Substitutions in a nanobody against an Imm33-like protein

The starting design is a nanobody that sits mainly on loops and strands of its target, an Imm33-like domain-containing protein from Hymenobacter, possibly just one domain of it. All structures and binding effects here are computed estimates that only experiments could confirm.

Target: MAGFESFVEAQQQVCAAFDVEWKPFGFDAIVGVSRNLGQVPPTHGLRLVSEQDGVEWFLWSGEYTDADDFFEPVHASHLIERAPKVIRYLALSSGFRFLIDDAGYEDVWFDEALLLP

Starting nanobody: QVQLVESGGGLVQAGGSLRLSCAASGRTFSSYNMGWFRQAPGKERDIVAAISSGGGTTYYADSVKGRFTISRDNAKNTVYLQMNSLKPEDTAVYYCNAYNVIARVAGGDDSWGQGTQVTVSS

Predicted structure:
Amino acid sequence: MAGFESFVEAQQQVCAAFDVEWKPFGFDAIVGVSRNLGQVPPTHGLRLVSEQDGVEWFLWSGEYTDADDFFEPVHASHLIERAPKVIRYLALSSGFRFLIDDAGYEDVWFDEALLLP
Amino acid sequence: QVQLVESGGGLVQAGGSLRLSCAASGRTFSSYNMGWFRQAPGKERDIVAAISSGGGTTYYADSVKGRFTISRDNAKNTVYLQMNSLKPEDTAVYYCNAYNVIARVAGGDDSWGQGTQVTVSS
Repeated sequence: MAGFESFVEAQQQVCAAFDVEWKPFGFDAIVGVSRNLGQVPPTHGLRLVSEQDGVEWFLWSGEYTDADDFFEPVHASHLIERAPKVIRYLALSSGFRFLIDDAGYEDVWFDEALLLP
Repeated sequence: QVQLVESGGGLVQAGGSLRLSCAASGRTFSSYNMGWFRQAPGKERDIVAAISSGGGTTYYADSVKGRFTISRDNAKNTVYLQMNSLKPEDTAVYYCNAYNVIARVAGGDDSWGQGTQVTVSS
């Protein structure tokens, strides 16, 4: 499974680039995803603080809407097929956001607004 | 959409106390984070306090820590701001806000009340 080990290495590289201590984000963890994730660029992600072992990562493609069912919970393993390029960011700590596209554009930043209630 | 109505504002002397209430109607109150913001004349609207949907996490601006307490009663669809040791600098219109954190940062809509005036005289 060369791909699995390369995901861990990619997570470690991204964490190092942003001075974040790497902690594994496993494929059995639950993430919130838009139904169209991976189908249209760009792809966004952000990590919130969970109060009760809830979902922390929220990932969507294209336009965000505030519909009650915009995000569905899935195991992070689903991202291997749906949006493998996001997996490298998932070990970043709460407060991080990213924006990527299919042509190599990448923006990764910390947004302290995500740490507030 | 959730509709928000603030009450409890008024005129109070420095050192006094007020309790603001914000009653919510419409969609499920318990799914929203709630906040109190204030806007003084000539200034931008600033966060005062916020409370998570379940009530387990709170935030306070440094200028109000130790003096103000936010709380919520999900059975009554109400959020409160207890304001003690009031100072003239606390004079502002206070707004109640219901939001989802993701919507706030991603460009979605949140809900605001119309505000209640708090005036603290010296």

Numbering is sequential along each chain, not by an antibody scheme. In the binder's CDR3, Ile102 lies against target Leu46, Leu48, Phe58, Tyr64 and Phe71, while Ala106 rests on target Trp60 and Tyr64. CDR2 meets the target's Glu51 and C-terminal Pro117, and Arg27 of CDR1 forms a salt bridge with target Asp68. Each mutant carries substitutions in the binder and is compared with the template, the best design so far.

1. What do alanine in place of Arg27 and tyrosine in place of Gly56 do? Result: Together they are predicted to be harmless, and the template stays. Ala27 gives up the salt bridge to target Asp68, while Tyr56 lies against target Glu51 and Gln52 and hydrogen-bonds to the latter. Loss and gain may cancel, or both may matter little.

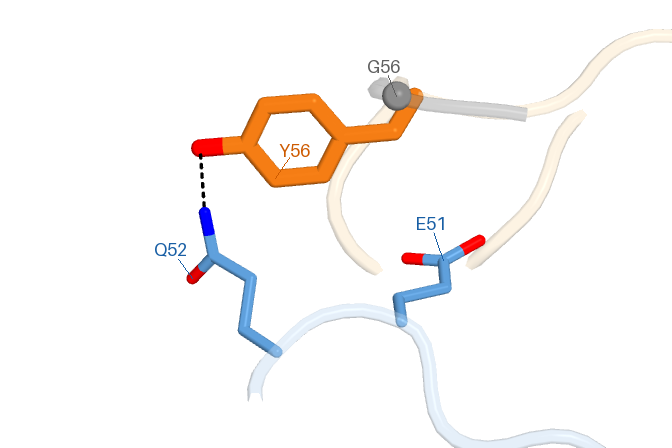
Tyrosine in place of Gly56 near target Glu51 and Gln52, with the old side chain gray, the new one orange and target residues blue. Only one of the repeated predictions is pictured each time, with dashes for its possible hydrogen bonds; only those that persist from model to model count as bonds in the text.

2. How does serine in place of Ala103 fare? Result: Predicted binding is about the same, so the template stands. Serine keeps the contact with target Tyr64 and adds a hydrogen bond to target Asp66, which may only replace bonds to water.

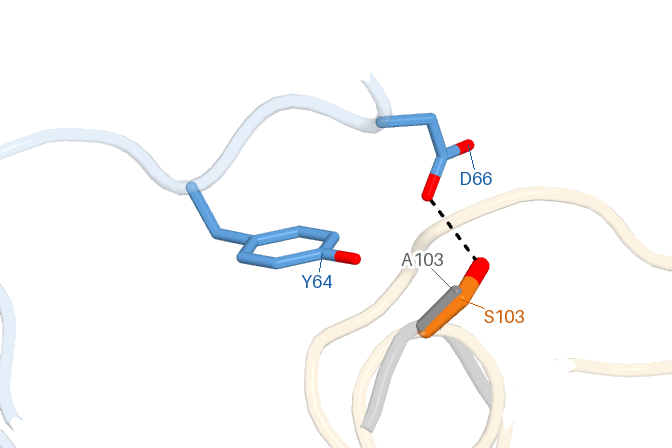
Serine in place of Ala103, with target Tyr64 and Asp66.

3. What follows from histidine in place of Arg27, tryptophan in place of Thr58 and glycine in place of Ile102? Result: The mutant is predicted to bind far more weakly and is discarded. It cannot be placed reliably on the target. Glycine removes the side chain that filled the target's hydrophobic patch around Leu46 and Phe58, a likely cause, though the other substitutions may contribute.

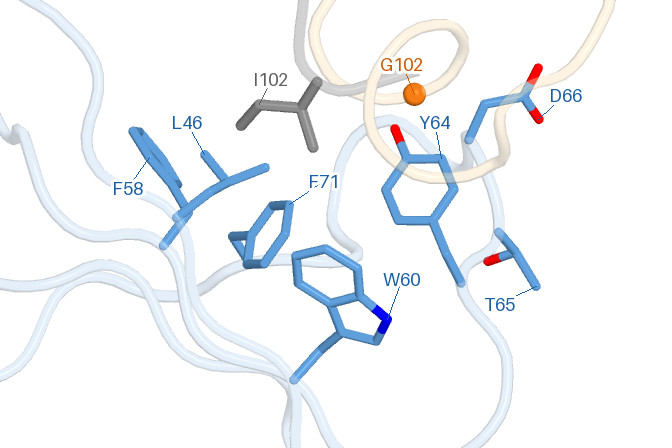
Glycine in place of Ile102, laid onto the template's pose, with target residues including Leu46, Phe58, Tyr64 and Phe71.

4. What about serine in place of both Arg27 and Thr57, with aspartate in place of Asn100? Result: The set is predicted to be neutral and is not kept. The salt bridge to target Asp68 goes, as does the hydrogen bond from Thr57 to target Glu51, and Asp100 only grazes target Tyr64, as asparagine did. Neither lost bond appears essential.

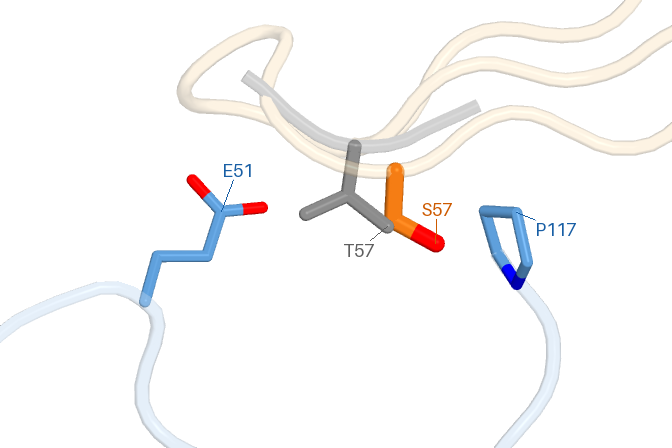
Serine in place of Thr57, with target Glu51 and Pro117.

5. What happens with serine in place of Ala103 and leucine in place of Ala106? Result: Predicted binding is stronger, and this mutant becomes the template. Leu106 meets target Trp60 and Tyr64, as alanine did, but offers those rings more nonpolar surface. Ser103 only brushes target Tyr64 and Asp66. Since serine alone was neutral, the gain probably comes from leucine or from the pairing.

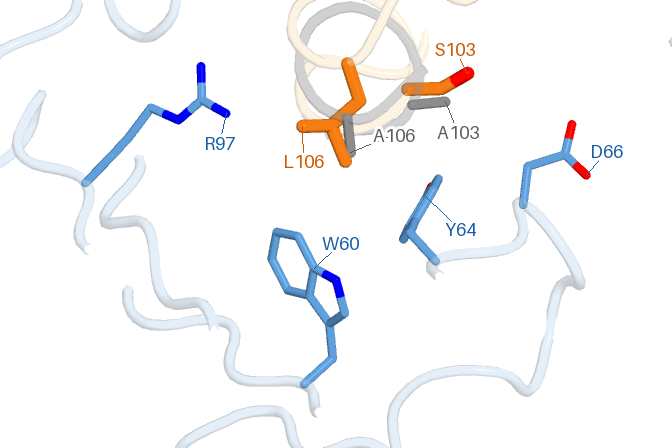
Leucine in place of Ala106 and serine in place of Ala103, with target Trp60, Tyr64, Asp66 and Arg97.

6. How do phenylalanine in place of Ser53, asparagine in place of Gly54 and leucine in place of Ile102 perform? Result: They are predicted to weaken binding and are dropped. The binder shifts, with Phe53 reaching target Leu48 and Phe58 and Asn54 hydrogen-bonding to target Val49 and Ser50. Meanwhile, CDR2 loses its bonds to target Glu51, and Leu102 misses target Tyr64. Leucine's different branching may fit less well, but the causes cannot be separated here.

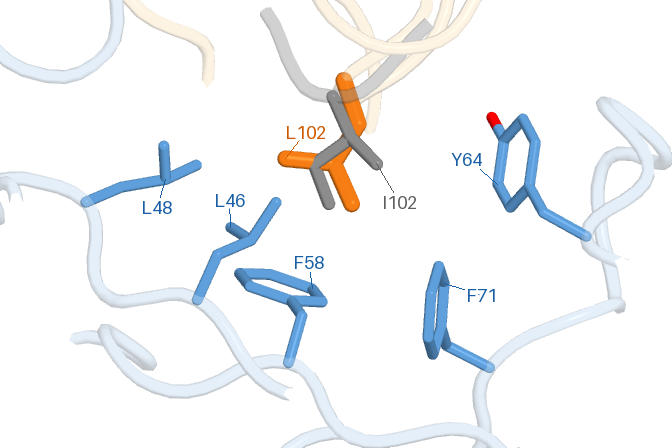
Leucine in place of Ile102, with target Leu46, Leu48, Phe58, Tyr64 and Phe71.

7. What comes of aspartate in place of Arg27, arginine in place of Tyr59 and valine in place of Ile102? Result: Predicted binding holds about steady, leaving the template as it is. Asp27 has no lasting partner, and Arg59 rests on target Pro117 as tyrosine did. Valine loses target Leu48 but keeps the rest of the patch, including Tyr64, perhaps because it branches at the beta carbon like isoleucine.

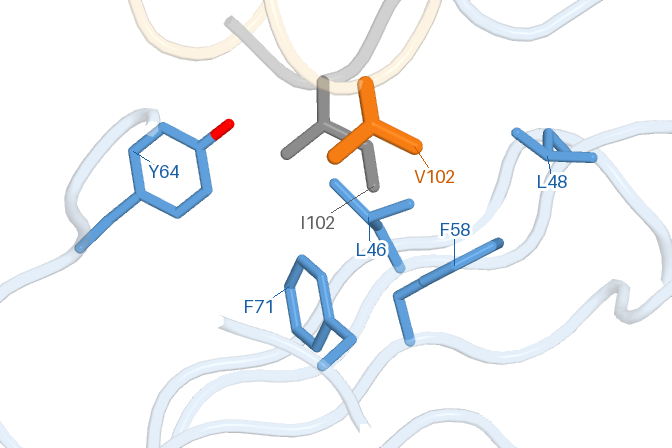
Valine in place of Ile102, with target Leu46, Leu48, Phe58, Tyr64 and Phe71.

8. What is the effect of tryptophan in place of both Tyr59 and Ile102? Result: Predicted binding is much weaker, and the pair is set aside. Trp59 meets target Leu116 instead of Pro117, Trp102 trades target Leu48 for Trp60, and the salt bridge from binder Arg27 disappears. The bulky rings may keep the binder from seating closely, though neither is tested alone.

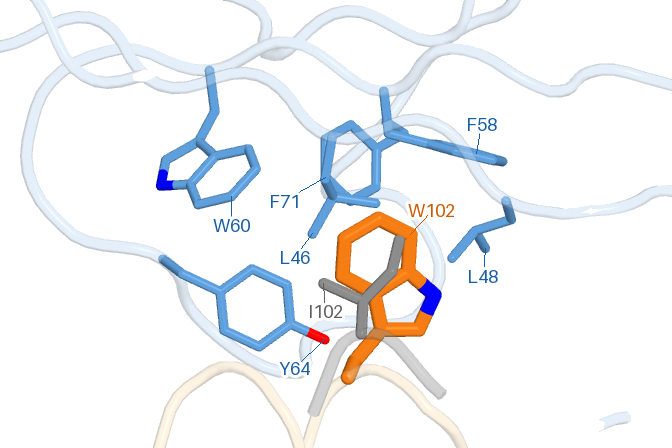
Tryptophan in place of Ile102, with target Leu46, Leu48, Phe58, Trp60, Tyr64 and Phe71.

9. How does the binder respond to arginine in place of Asn100 and proline in place of Arg104? Result: The pair is predicted to be very harmful and is not kept. No dependable pose emerges. Asn100 had scarcely reached target Tyr64, whereas Arg104 had hydrogen-bonded to the backbone of target Pro117. Proline cannot donate that bond and restricts the backbone, so it may distort CDR3; the long Arg100 could also interfere.

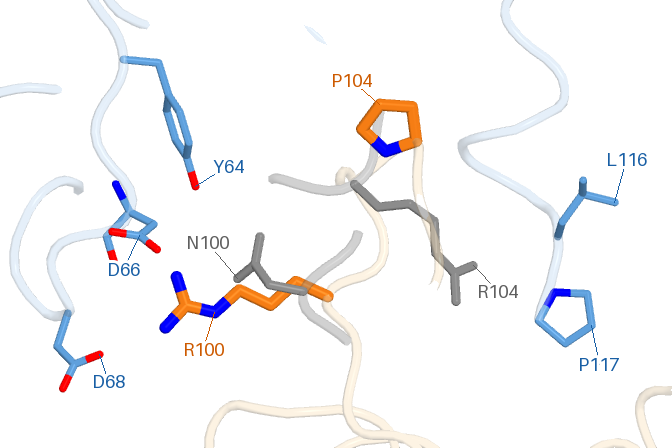
Proline in place of Arg104 and arginine in place of Asn100, laid onto the template's pose, with target Tyr64, Asp66, Asp68, Leu116 and Pro117.

10. What does tyrosine in place of Gly54 do? Result: It is predicted to be harmless, and the template is retained. Glycine's backbone hydrogen bond to target Glu51 gives way to a glancing contact, so the ring seems to be accommodated without finding much to rest on.

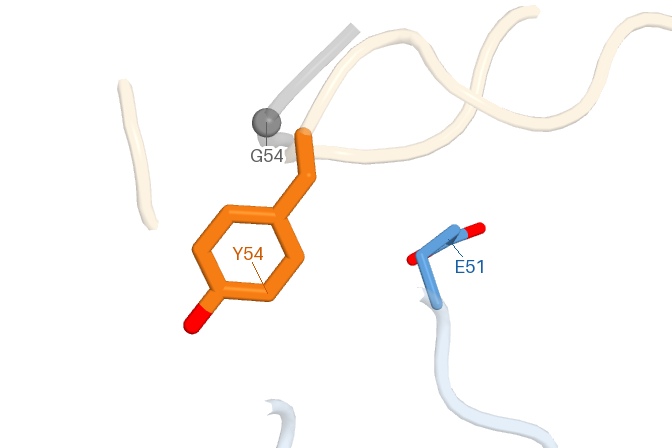
Tyrosine in place of Gly54, with target Glu51.

11. And threonine in place of Gly55? Result: Predicted binding changes little, so glycine stays. Threonine merely skims target Ser50 and Glu51. Binder Ser52 and Gly56 lose their hydrogen bonds to that glutamate, suggesting these bonds are worth little.

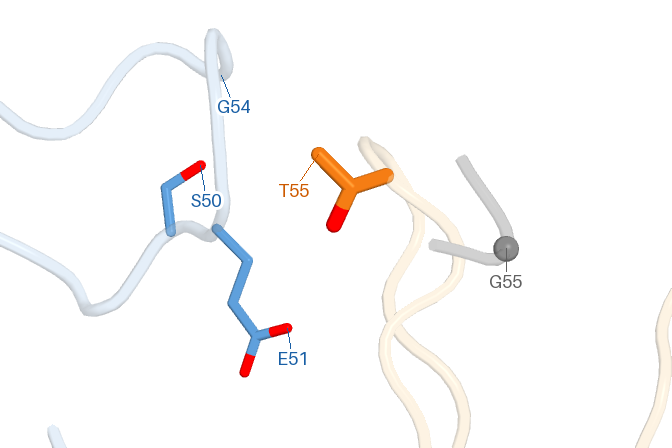
Threonine in place of Gly55, with the old binder laid onto the new pose and target Ser50, Glu51 and Gly54 drawn.

12. How does alanine in place of Gly54 compare? Result: The mutant is level with the template in predicted binding and does not replace it. As with tyrosine, the backbone bond to target Glu51 fades to a light touch at no evident cost.

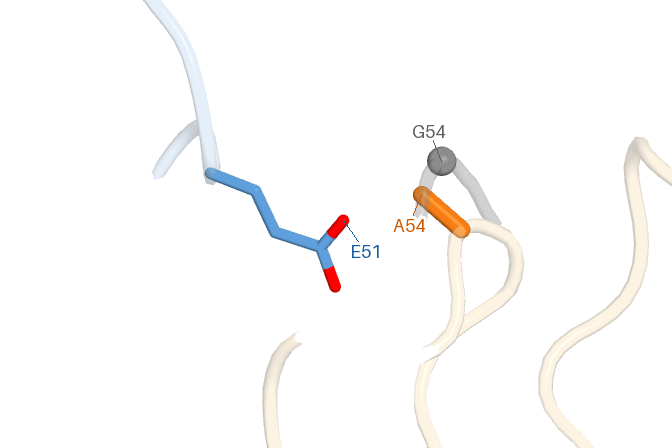
Alanine in place of Gly54, with target Glu51.

13. What about serine in place of Gly56? Result: The substitution is predicted to be neutral and is left behind. Another backbone bond to target Glu51 becomes a faint contact. This CDR2 turn appears not to depend on any one of its glycines.

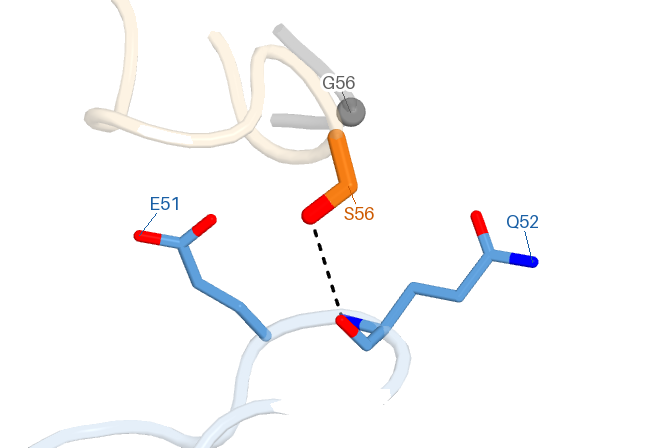
Serine in place of Gly56, with target Glu51 and Gln52.

14. What follows from phenylalanine in place of Thr28 and glutamine in place of Tyr59? Result: The mutant is predicted to bind much more weakly, and the template stands. The pose changes: Phe28 settles among target residues including Val55, Phe58 and Phe71, far exceeding threonine's slight contact with target Asp68. However, Gln59 leaves target Pro117, and binder Arg27 loses its salt bridge. The new ring may draw the binder into a poorer overall fit.

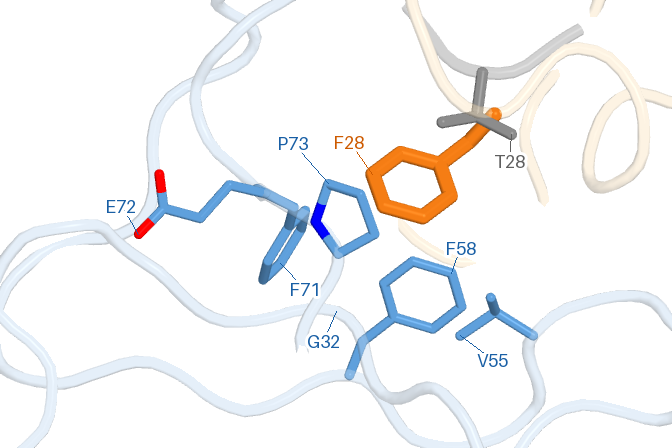
Phenylalanine in place of Thr28, with the old binder laid onto the new pose and target residues including Val55, Phe58 and Phe71 drawn.

15. What happens with tyrosine in place of Gly54, serine in place of Thr57 and methionine in place of Tyr59? Result: The trio is predicted to be helpful and forms the new template. Tyr54 now rests against target Glu51, while Ser57 and Met59 lie only loosely near target Pro117. Tyr54 was neutral alone, so its smaller neighbours may let CDR2 settle differently, but the contacts do not clearly explain the gain.

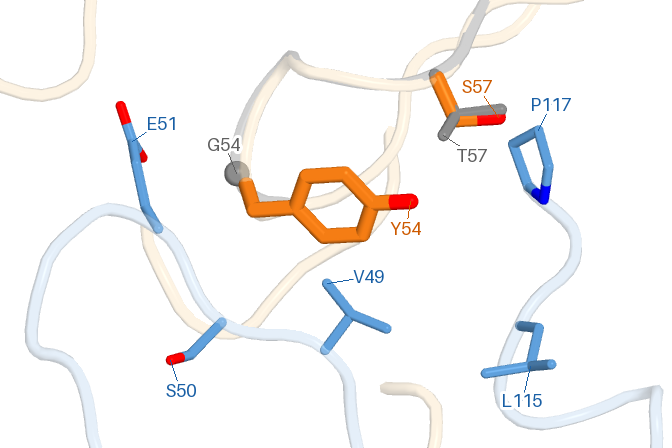
Tyrosine in place of Gly54 and serine in place of Thr57, with the old binder laid onto the new pose and target Val49, Ser50, Glu51, Leu115 and Pro117 drawn.

16. How do leucine in place of Ile102 and alanine in place of Ser103 fare? Result: Predicted binding is weaker, so neither is adopted. Leu102 keeps target Leu46, Phe58 and Phe71 but loses Leu48 and Tyr64, and Ala103 gives up a slight contact with target Asp66. Alanine and serine were interchangeable earlier, which points toward leucine's shape as the problem.

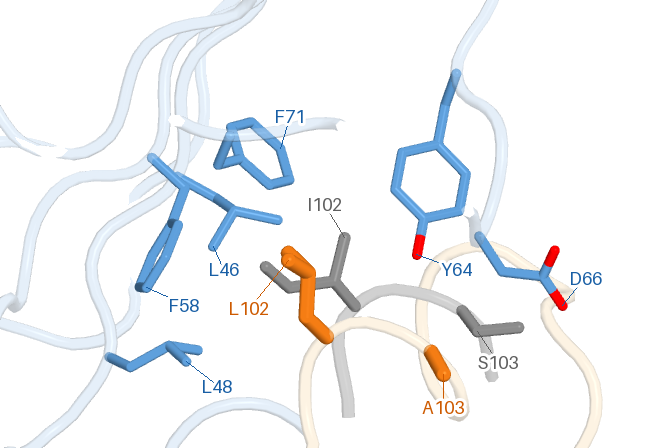
Leucine in place of Ile102 and alanine in place of Ser103, with target Leu46, Leu48, Phe58, Tyr64, Asp66 and Phe71.

17. What comes of asparagine in place of Arg27 and tyrosine in place of Ser103? Result: The pair is predicted to be harmful and is dropped. In this template Arg27 forms salt bridges with target Asp66 and Asp68, and the shorter, uncharged asparagine reaches neither. Tyr103 leans on target Tyr64. Earlier mutants tolerated losing the arginine, so either it matters more now or tyrosine is too bulky here.

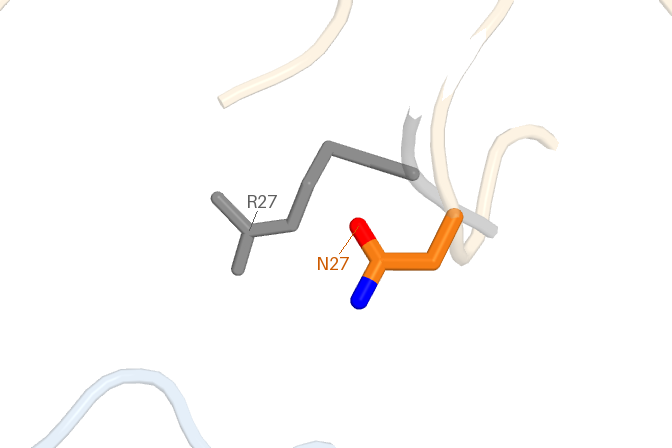
Asparagine in place of Arg27, with the old binder laid onto the new pose and no target residue near enough to draw.

18. What does tyrosine in place of Ser53 do? Result: It is predicted to strengthen binding and is kept. Serine hardly reached target Glu51, whereas tyrosine lies against target Leu48 and Val49 and hydrogen-bonds to the backbone of target Val49 and Leu114. Binder Tyr54 also moves from target Glu51 to Leu115, bonding to its backbone. Nonpolar contact combined with backbone hydrogen bonds plausibly explains the gain.

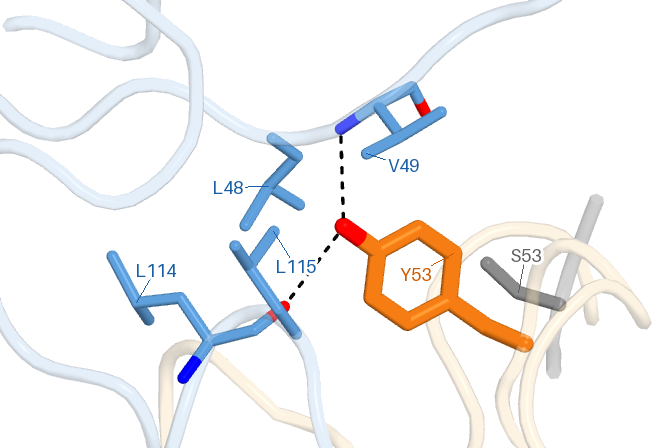
Tyrosine in place of Ser53, with target Leu48, Val49, Leu114 and Leu115.

This last mutant is the best overall, carrying Tyr53, Tyr54, Ser57, Met59, Ser103 and Leu106. Its interface is modelled with confidence, and it is predicted to bind far more tightly than the starting design.

Final nanobody: QVQLVESGGGLVQAGGSLRLSCAASGRTFSSYNMGWFRQAPGKERDIVAAISYYGGSTMYADSVKGRFTISRDNAKNTVYLQMNSLKPEDTAVYYCNAYNVISRVLGGDDSWGQGTQVTVSS

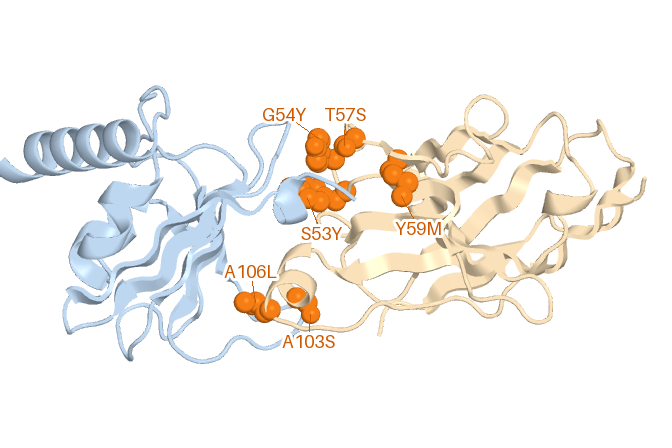
The whole final complex, with the target pale blue, the binder pale orange and side chains that differ from the start as orange spheres.

The predictions favor a binder that covers this target's hydrophobic surface with well-matched shapes. At binder position 102, they favor a beta-branched side chain, isoleucine or valine, against target Leu46, Phe58 and Tyr64. Leucine at 106 appears to suit target Trp60 and Tyr64, with a small residue at 103 and with Val101 and Val105 against target Leu114. In CDR2, they favor tyrosine at 53, supported by tyrosine at 54, to cover target Leu48, Val49 and Leu115 and bond to the nearby backbone. Binder Arg27 complements target Asp66 and Asp68 but is often dispensable, as are individual bonds to target Glu51.

The clearest things to avoid are glycine, leucine or tryptophan at binder position 102, proline at 104 and phenylalanine at 28. Each is tried only alongside other substitutions, so these warnings remain inferences from the predictions.